Interviewer: The target, a nuclear transport factor 2 family protein from Alphaproteobacteria, is: MRAEEYEARLRDAMLRGAVTELDELLSDDLIFTNQDGMRLSKSDDLAAHASGMLKIHTLDNCGAPEFRHLADATVVRIETEVTGSFDGQPFSGFFAYTRIWHREDERWKIIAGHCSPVTSGR

The starting binder, a 91-residue minibinder, is: DLAEELKEELKHMSKDEAVRLFFALLRLHRYVEREERRHHHNGGIRRRLREEKELLRELFRVVFRYIRDRFYPGEDDYNEFIIYIVSFLPF

The predicted pose of the binder on its target:
């Protein structure tokens, strides 16, 4: 199963707020940073989704995702337009993600990533 | 009450400190939620964990709304605030 199919699973899990599926797609040792240089964990992500504060309504790619395939890893760069609500307040924004998928046996997990908000999708 | 005491402590925090507290409370809420499920056979423990979970939910909402109101005070700023918070989520 290719990283592209795992990207689709991630998108579906985010839209559903599916904590169990996100738990399966994210490495326990995930290294994630945001535009402020703050290191965030898998636990932060799962906790936010489990809280019910975040509801994602749409996730639309801005252009084609970029893939770089290595032996046991795939680097993905993607820009996404996100709409949803947080604590009942609607929002919309554009985010640039870099994700590194690593193959562990017959499954892939995200082991590292970065997210920055961007001004309108490019 | 505890929410009012928390608001008083929040006045002494930077935005970064308050955001870290928000996520810490989210993590603790999830931990308690999982412990509640693990102890479903013990009604006394389960009830205490449920009460803790509900308190933590009140507290993380207090922190979230305090950050919004203090650092993003205009109605036009609310989308920017949510984008900022969402940027802390891996996914």
């Amino acid at each position: 199963m290719r990283a592209e199919e795992y990207e689709a699973r991630l998108r579906d899990a985010m839209l559903r707020g599916a904590v169990t599926e996100l738990d399966e797609l994210l490495s326990d040792d995930l290294i994630f940073t945001n535009q402020d240089g703050m290191r965030l964990s898998k636990s932060d992500d799962l906790a936010a989704h489990a809280s019910g504060m975040l509801k994602i309504h749409t996730l639309d790619n801005c252009g084609a995702p970029e893939f770089r395939h290595l032996a046991d890893a795939t680097v993905v760069r993607i820009e996404t337009e996100v709409t949803g609500s947080f604590d009942g307040q609607p929002f919309s924004g554009f985010f640039a993600y870099t994700r590194i998928w690593h193959r562990e046996d017959e499954r892939w997990k995200i082991i590292a990533g970065h997210c920055s908000p961007v001004t309108s999708g490019r | 009450d505890l929410a009012e005491e928390l608001k008083e402590e929040l006045k002494h925090m930077s935005k970064d400190e308050a955001v870290r507290l928000f996520f810490a409370l989210l993590r603790l809420h999830r931990y308690v939620e999982r412990e509640e499920r693990r102890h479903h056979h013990n009604g006394g423990i389960r009830r205490r964990l449920r009460e803790e979970k509900e308190l933590l939910r009140e507290l993380f909402r207090v922190v979230f709304r305090y950050i919004r109101d203090r650092f993003y005070p205009g109605e036009d700023d609310y989308n920017e605030f949510i984008i900022y918070i969402v940027s802390f989520l891996p996914f």

Where do they meet?

Designer: Binder helices 2 and 3 lie against the target's helix around D44 to S51 and its loop at D87. Helix 4 crosses target strands, and the tail enters a largely hydrophobic pocket. Every structure and outcome here is a computational prediction, with no assay behind it.

Interviewer: The first candidate is R27->E/Y78->F. Binder R27 forms a salt bridge with target D44, and Y78 grazes target Q89. Is predicted binding stronger or weaker?

Designer: Much weaker. F78 rests against Q89 and E27 hydrogen-bonds to target S43, but E27 also puts a negative charge beside D44, probably turning attraction into repulsion.

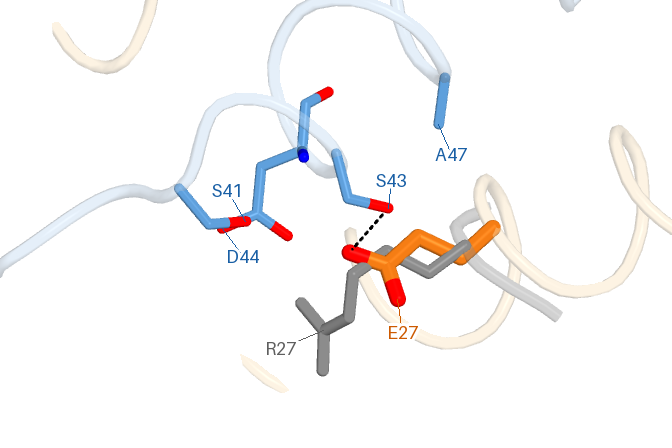
R27->E near target S43, D44 and A47, with the old side chain gray, the new one orange and target residues blue. Here and below, any dashes link polar atoms that lie close in one sampled model; the description keeps to bonds found in a majority of the models.

Interviewer: Take D16->R/P90->M. D16 has no stable contact, while P90 touches target L30, F32, L40 and D45. Positive, negative or null for predicted affinity?

Designer: Positive, most likely, and this becomes the working design. R16 reaches target M38, and M90 meets target F32, R99 and I110, its backbone hydrogen-bonding to D45. Flexible methionine may fill the pocket better, though either mutation could be responsible.

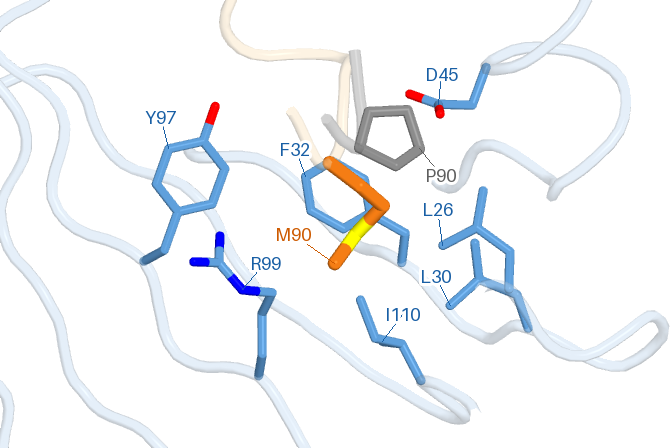
P90->M among target F32, D45, R99 and I110.

Interviewer: In that design, binder L26 lies against target A47 and A48, and R27 pairs with D44. What does L26->F/R27->H do to computed affinity?

Designer: Lowers it sharply. F26 adds target S51 and F86, but H27 offers D44 only a hydrogen bond, and binder F22 and F64 leave target M53. The missing salt bridge and a crowding ring are both plausible causes.

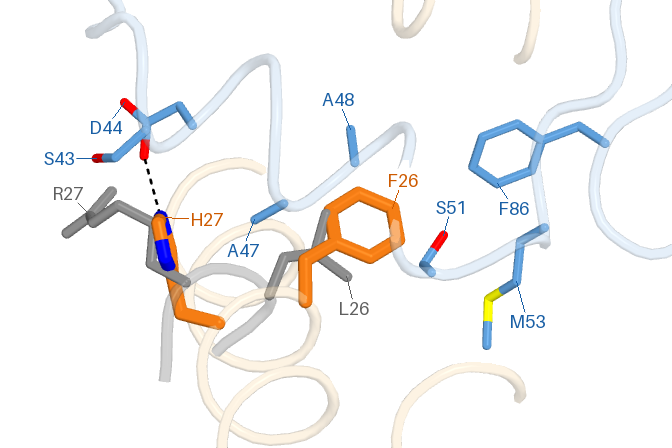
L26->F/R27->H beside target D44, A47, A48, S51 and F86.

Interviewer: R16 touches target M38, and R57 hydrogen-bonds to target S51's backbone. How does R16->H/R57->K affect predicted binding strength?

Designer: It is essentially unaffected, so the working design stays. H16 keeps M38 and hydrogen-bonds to target D36, perhaps offsetting K57's lack of a partner.

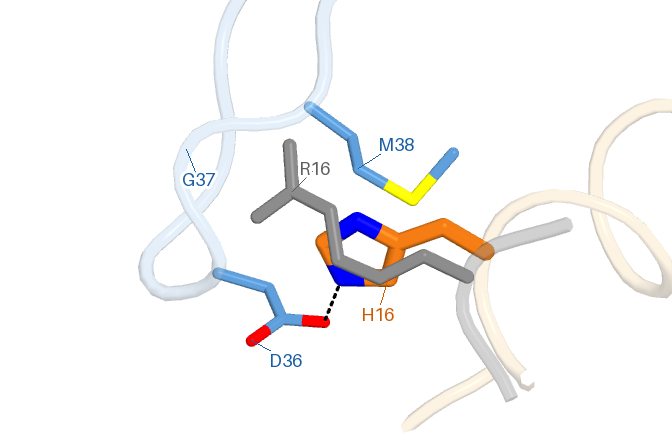
R16->H near target D36 and M38.

Interviewer: Consider R30->M/F64->R. R30 lies along target L46, A47 and A50, and F64 covers target M53, F86 and D87. Stronger or weaker in the model?

Designer: Far weaker. M30 keeps the same neighbors. R64 gains a salt bridge to D87 while binder R65 loses its own, and R64 leaves M53 and F86. That hydrophobic patch probably prefers a ring.

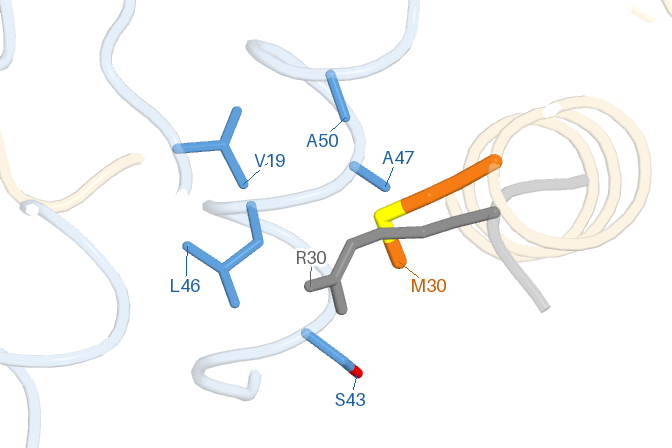
R30->M beside target L46, A47 and A50.

Interviewer: How would you rate L26->M/I85->P? Binder L26 sits on the target's two alanines, and I85 touches target F86.

Designer: Strongly negative for predicted affinity. M26 keeps both alanines and adds F86, but P85 loses contact and the binder shifts. Proline lacks a backbone amide hydrogen, so it may distort helix 4.

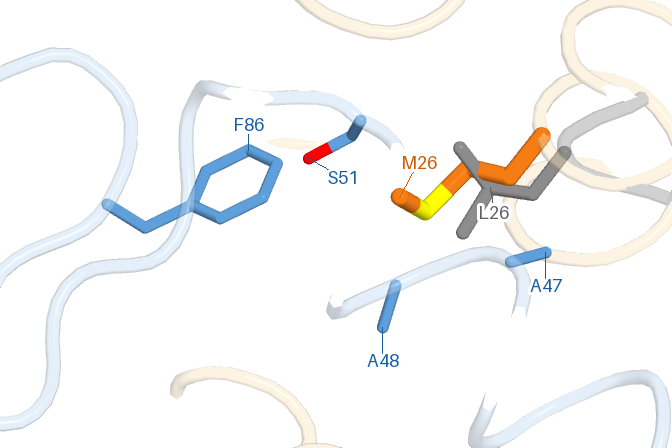
L26->M near target A47, A48 and F86.

Interviewer: V19 brushes target M38, while R20 leans on it and hydrogen-bonds to target R39's backbone. What does V19->R/R20->K do to affinity?

Designer: The prediction drops steeply. R19 only skims target D36, K20 holds nothing consistently, and binder R16 loses M38. This edge of the interface seems to loosen.

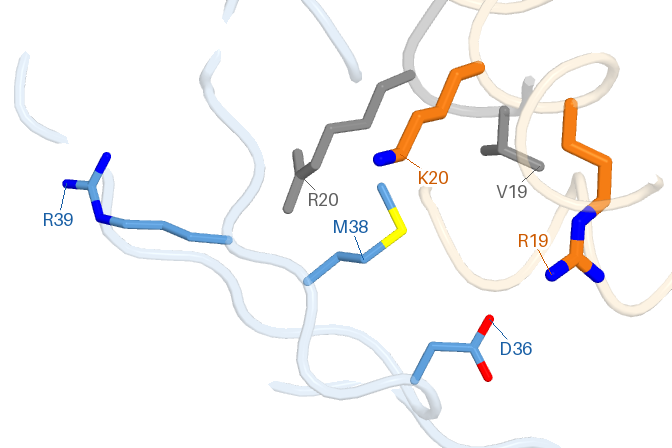
V19->R/R20->K near target D36, M38 and R39.

Interviewer: Try R30->H/F91->Y. R30 spans target L46, A47 and A50, and binder F91 nestles among target M14, I56, L59, V82, F95 and Y97. What is the impact?

Designer: Predicted binding strength decreases. H30 loses L46. Y91 relocates toward target L26, L30 and F32, hydrogen-bonding to D45. Its hydroxyl may be unwelcome in the original, oily position.

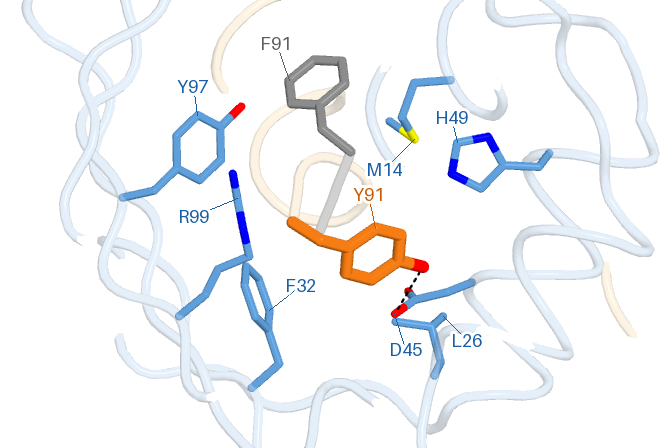
F91->Y with target M14, L26, F32, D45 and Y97.

Interviewer: With L26->W/S87->Y, stronger or weaker? Binder L26 faces target A47 and A48, while S87 hydrogen-bonds to target N34 and touches P117.

Designer: Much weaker, by prediction. No reliable bound arrangement emerges, so there are no contacts to interpret. Either large ring might simply lack room.

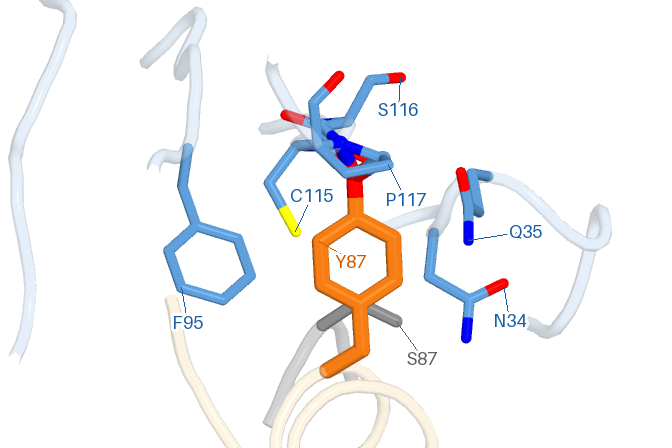
S87->Y near target N34, F95 and P117.

Interviewer: R65 forms a salt bridge with target D87, and Y78 touches target Q89 and hydrogen-bonds to target F86's backbone. Is R65->Y/Y78->R positive, negative or null?

Designer: Positive in the predictions, making this the working design. R78 has no lasting contact, but Y65 hydrogen-bonds to D87 and Q89 and rests against Q89, which binder R68 also bonds to. That polar network may help, though neither mutation appears alone.

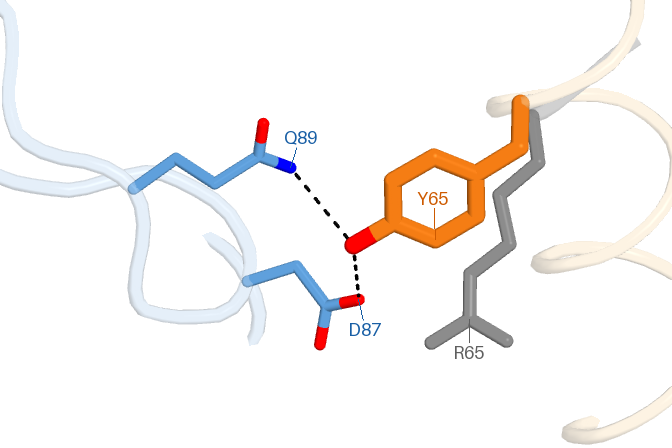
R65->Y beside target D87 and Q89.

Interviewer: Now R30->Y/F91->V. R30 still spans target L46, A47 and A50, and binder F91 touches target M14, I56, V82 and Y97. What happens to computed affinity?

Designer: It falls. Y30 keeps those neighbors, while V91 moves to target L26, F32, D45 and I110. Valine is probably too small to replace the ring.

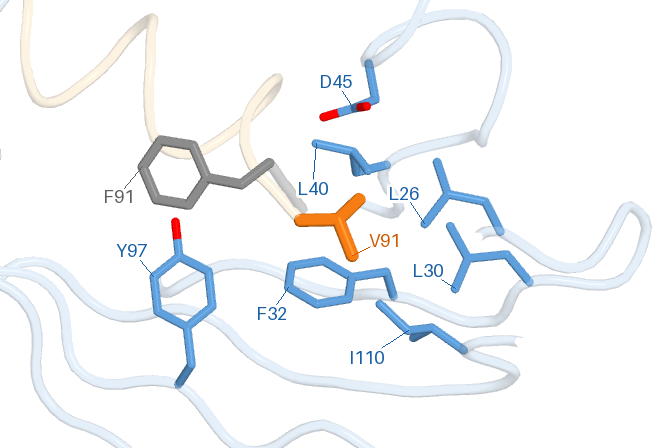
F91->V with target L26, F32, D45 and I110.

Interviewer: Binder L26 contacts target A47 and A48, and F88 contacts target N34, M38 and L40. What is the impact of L26->Q/F88->S?

Designer: Predicted binding strength barely changes, and the working design stays. Q26 keeps the alanines and hydrogen-bonds to target S51. S88 keeps L40 and takes over binder S87's hydrogen bond to N34. Polar contacts may compensate for the lost ring.

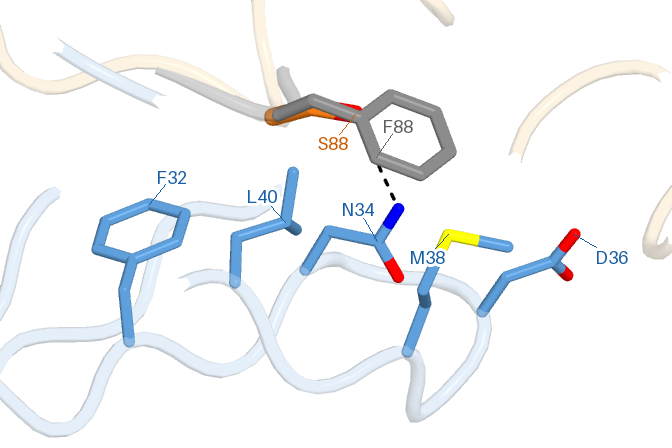
F88->S near target N34, M38 and L40.

Interviewer: For L89->V/F91->V, L89 touches target D45 and A48, and binder F91 occupies its pocket by target M14. Stronger or weaker?

Designer: Weaker in the model. V89 keeps its neighbors and adds target D44. V91 again relocates, and binder M90 moves toward target I56 and V82. Two declines sharing V91 suggest that the ring matters.

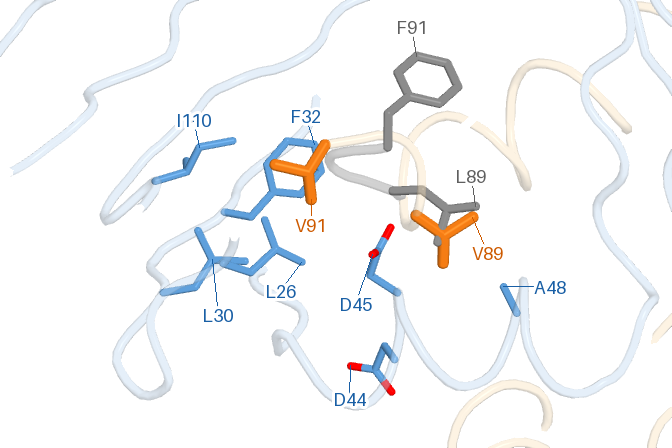
L89->V/F91->V among target L26, F32, D44, D45 and A48.

Interviewer: Rate R20->K/R27->F. R20 holds target M38 and R39's backbone, while R27 pairs with target D44 and touches S43 and A47.

Designer: Most likely negative for predicted affinity. K20 retains only M38, and F27 only S43. Losing both a hydrogen bond and a salt bridge could explain it.

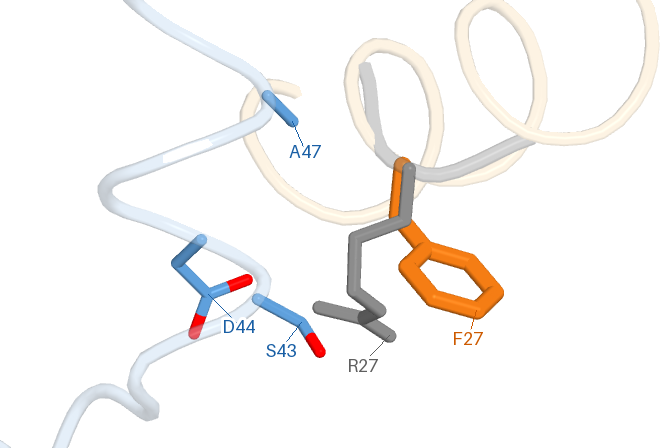
R27->F near target S43, D44 and A47.

Interviewer: Y65 bonds to target D87 and Q89, and M90 touches target L26, F32, R99, I110 and G113. What does Y65->R/M90->I do?

Designer: Nothing meaningful; computed affinity holds steady, and the working design stays. R65 regains its D87 salt bridge, while I90 keeps methionine's neighbors and adds a backbone hydrogen bond to R99. Both positions seem to allow alternatives, unless the effects cancel.

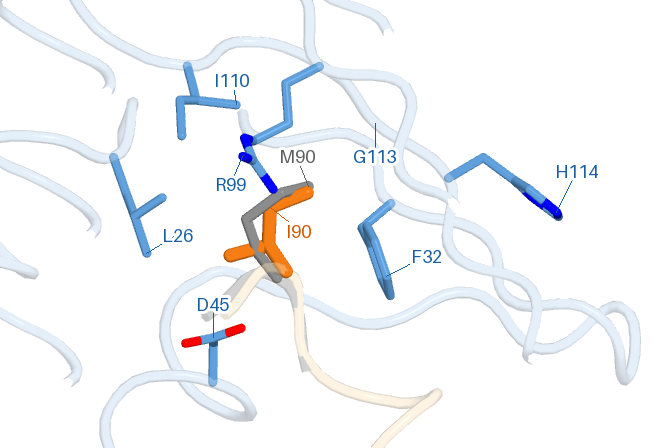
M90->I among target L26, F32, D45, R99 and I110.

Interviewer: What is the impact of R27->S/N79->F? R27 pairs with target D44, while N79 touches target F91 and hydrogen-bonds to S92's backbone.

Designer: Modelled binding strength decreases. S27 hardly reaches the target helix, and F79 keeps both neighbors without the hydrogen bond. Binder R20 picks up a salt bridge to D44, apparently not enough to compensate.

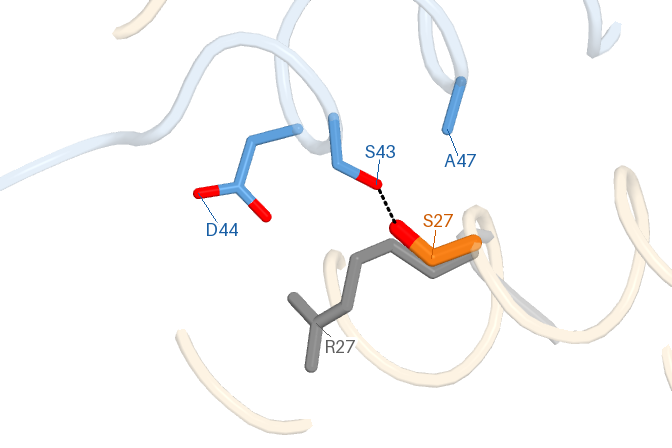
R27->S near target S43, D44 and A47.

Interviewer: Take R20->P/F91->W. R20 holds target M38 and R39's backbone, and binder F91 touches target M14, I56, V82 and Y97. Stronger or weaker?

Designer: Predicted to be weaker. W91 stays in the pocket, adds target L59 and F95, and hydrogen-bonds to Y97, so its contacts don't explain the decline. P20 loses the bond to R39 and may disturb helix 2.

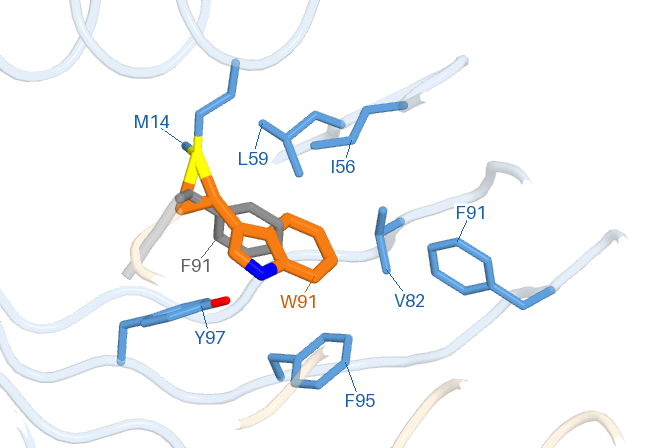
F91->W among target M14, I56, V82, F95 and Y97.

Interviewer: R16 touches target M38 and hydrogen-bonds to D36's backbone, while F23 rests on target L40 and D44. Is R16->K/F23->Y positive, negative or null?

Designer: Strongly negative, by prediction. K16 has no stable partner, and Y23 only grazes M38 and D44. The hydroxyl may fit poorly near L40, though the lysine could contribute too.

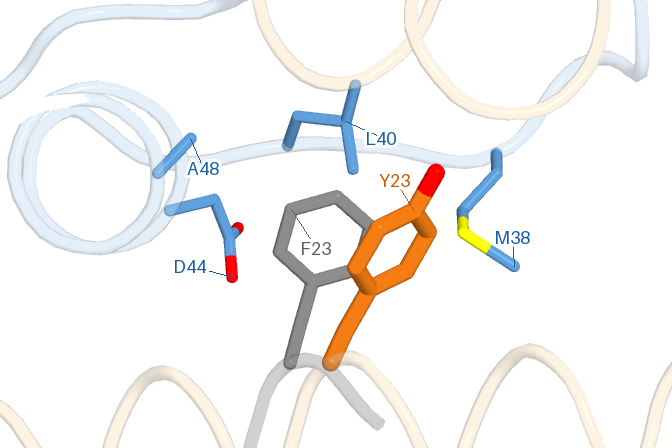
F23->Y near target M38, L40 and D44.

Interviewer: Which design comes out best overall?

Designer: The one carrying D16->R/R65->Y/Y78->R/P90->M, with a confidently modelled interface and better predicted binding than the start: DLAEELKEELKHMSKREAVRLFFALLRLHRYVEREERRHHHNGGIRRRLREEKELLRELFRVVFYYIRDRFYPGEDDRNEFIIYIVSFLMF

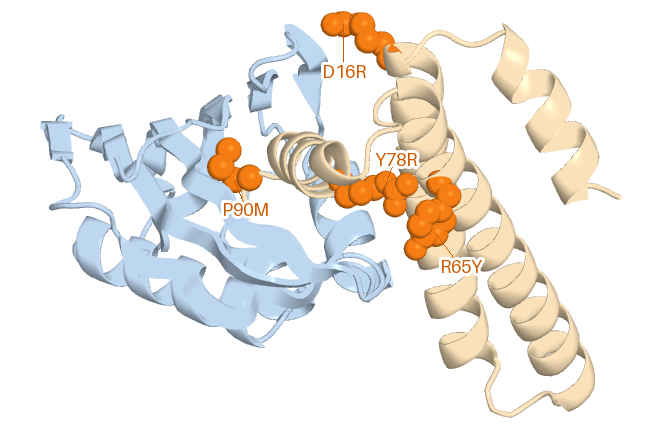
The final complex, with the target pale blue, the binder pale orange and side chains differing from the start as orange spheres.

Interviewer: What does this target want from a binder?

Designer: With mutations always paired, single-position advice is inference. The predictions favor a hydrophobic tail in the pocket, with methionine or isoleucine at binder position 90 and phenylalanine at 91. They favor phenylalanine at 23 against target L40 and at 64 against target M53 and F86. Around these, they favor arginine at 27 for target D44, arginine at 20 for R39's backbone, and tyrosine or arginine at 65 for D87. Arginine at 30 is the safest choice, though contacts don't clearly show why.

Binder position 26 seems to accept leucine or glutamine, 16 arginine or histidine, and 88 phenylalanine or serine. The predictions argue against negative charge beside target D44, prolines in helices 2 and 4, large rings at binder positions 26 and 87, and valine or tyrosine at 91.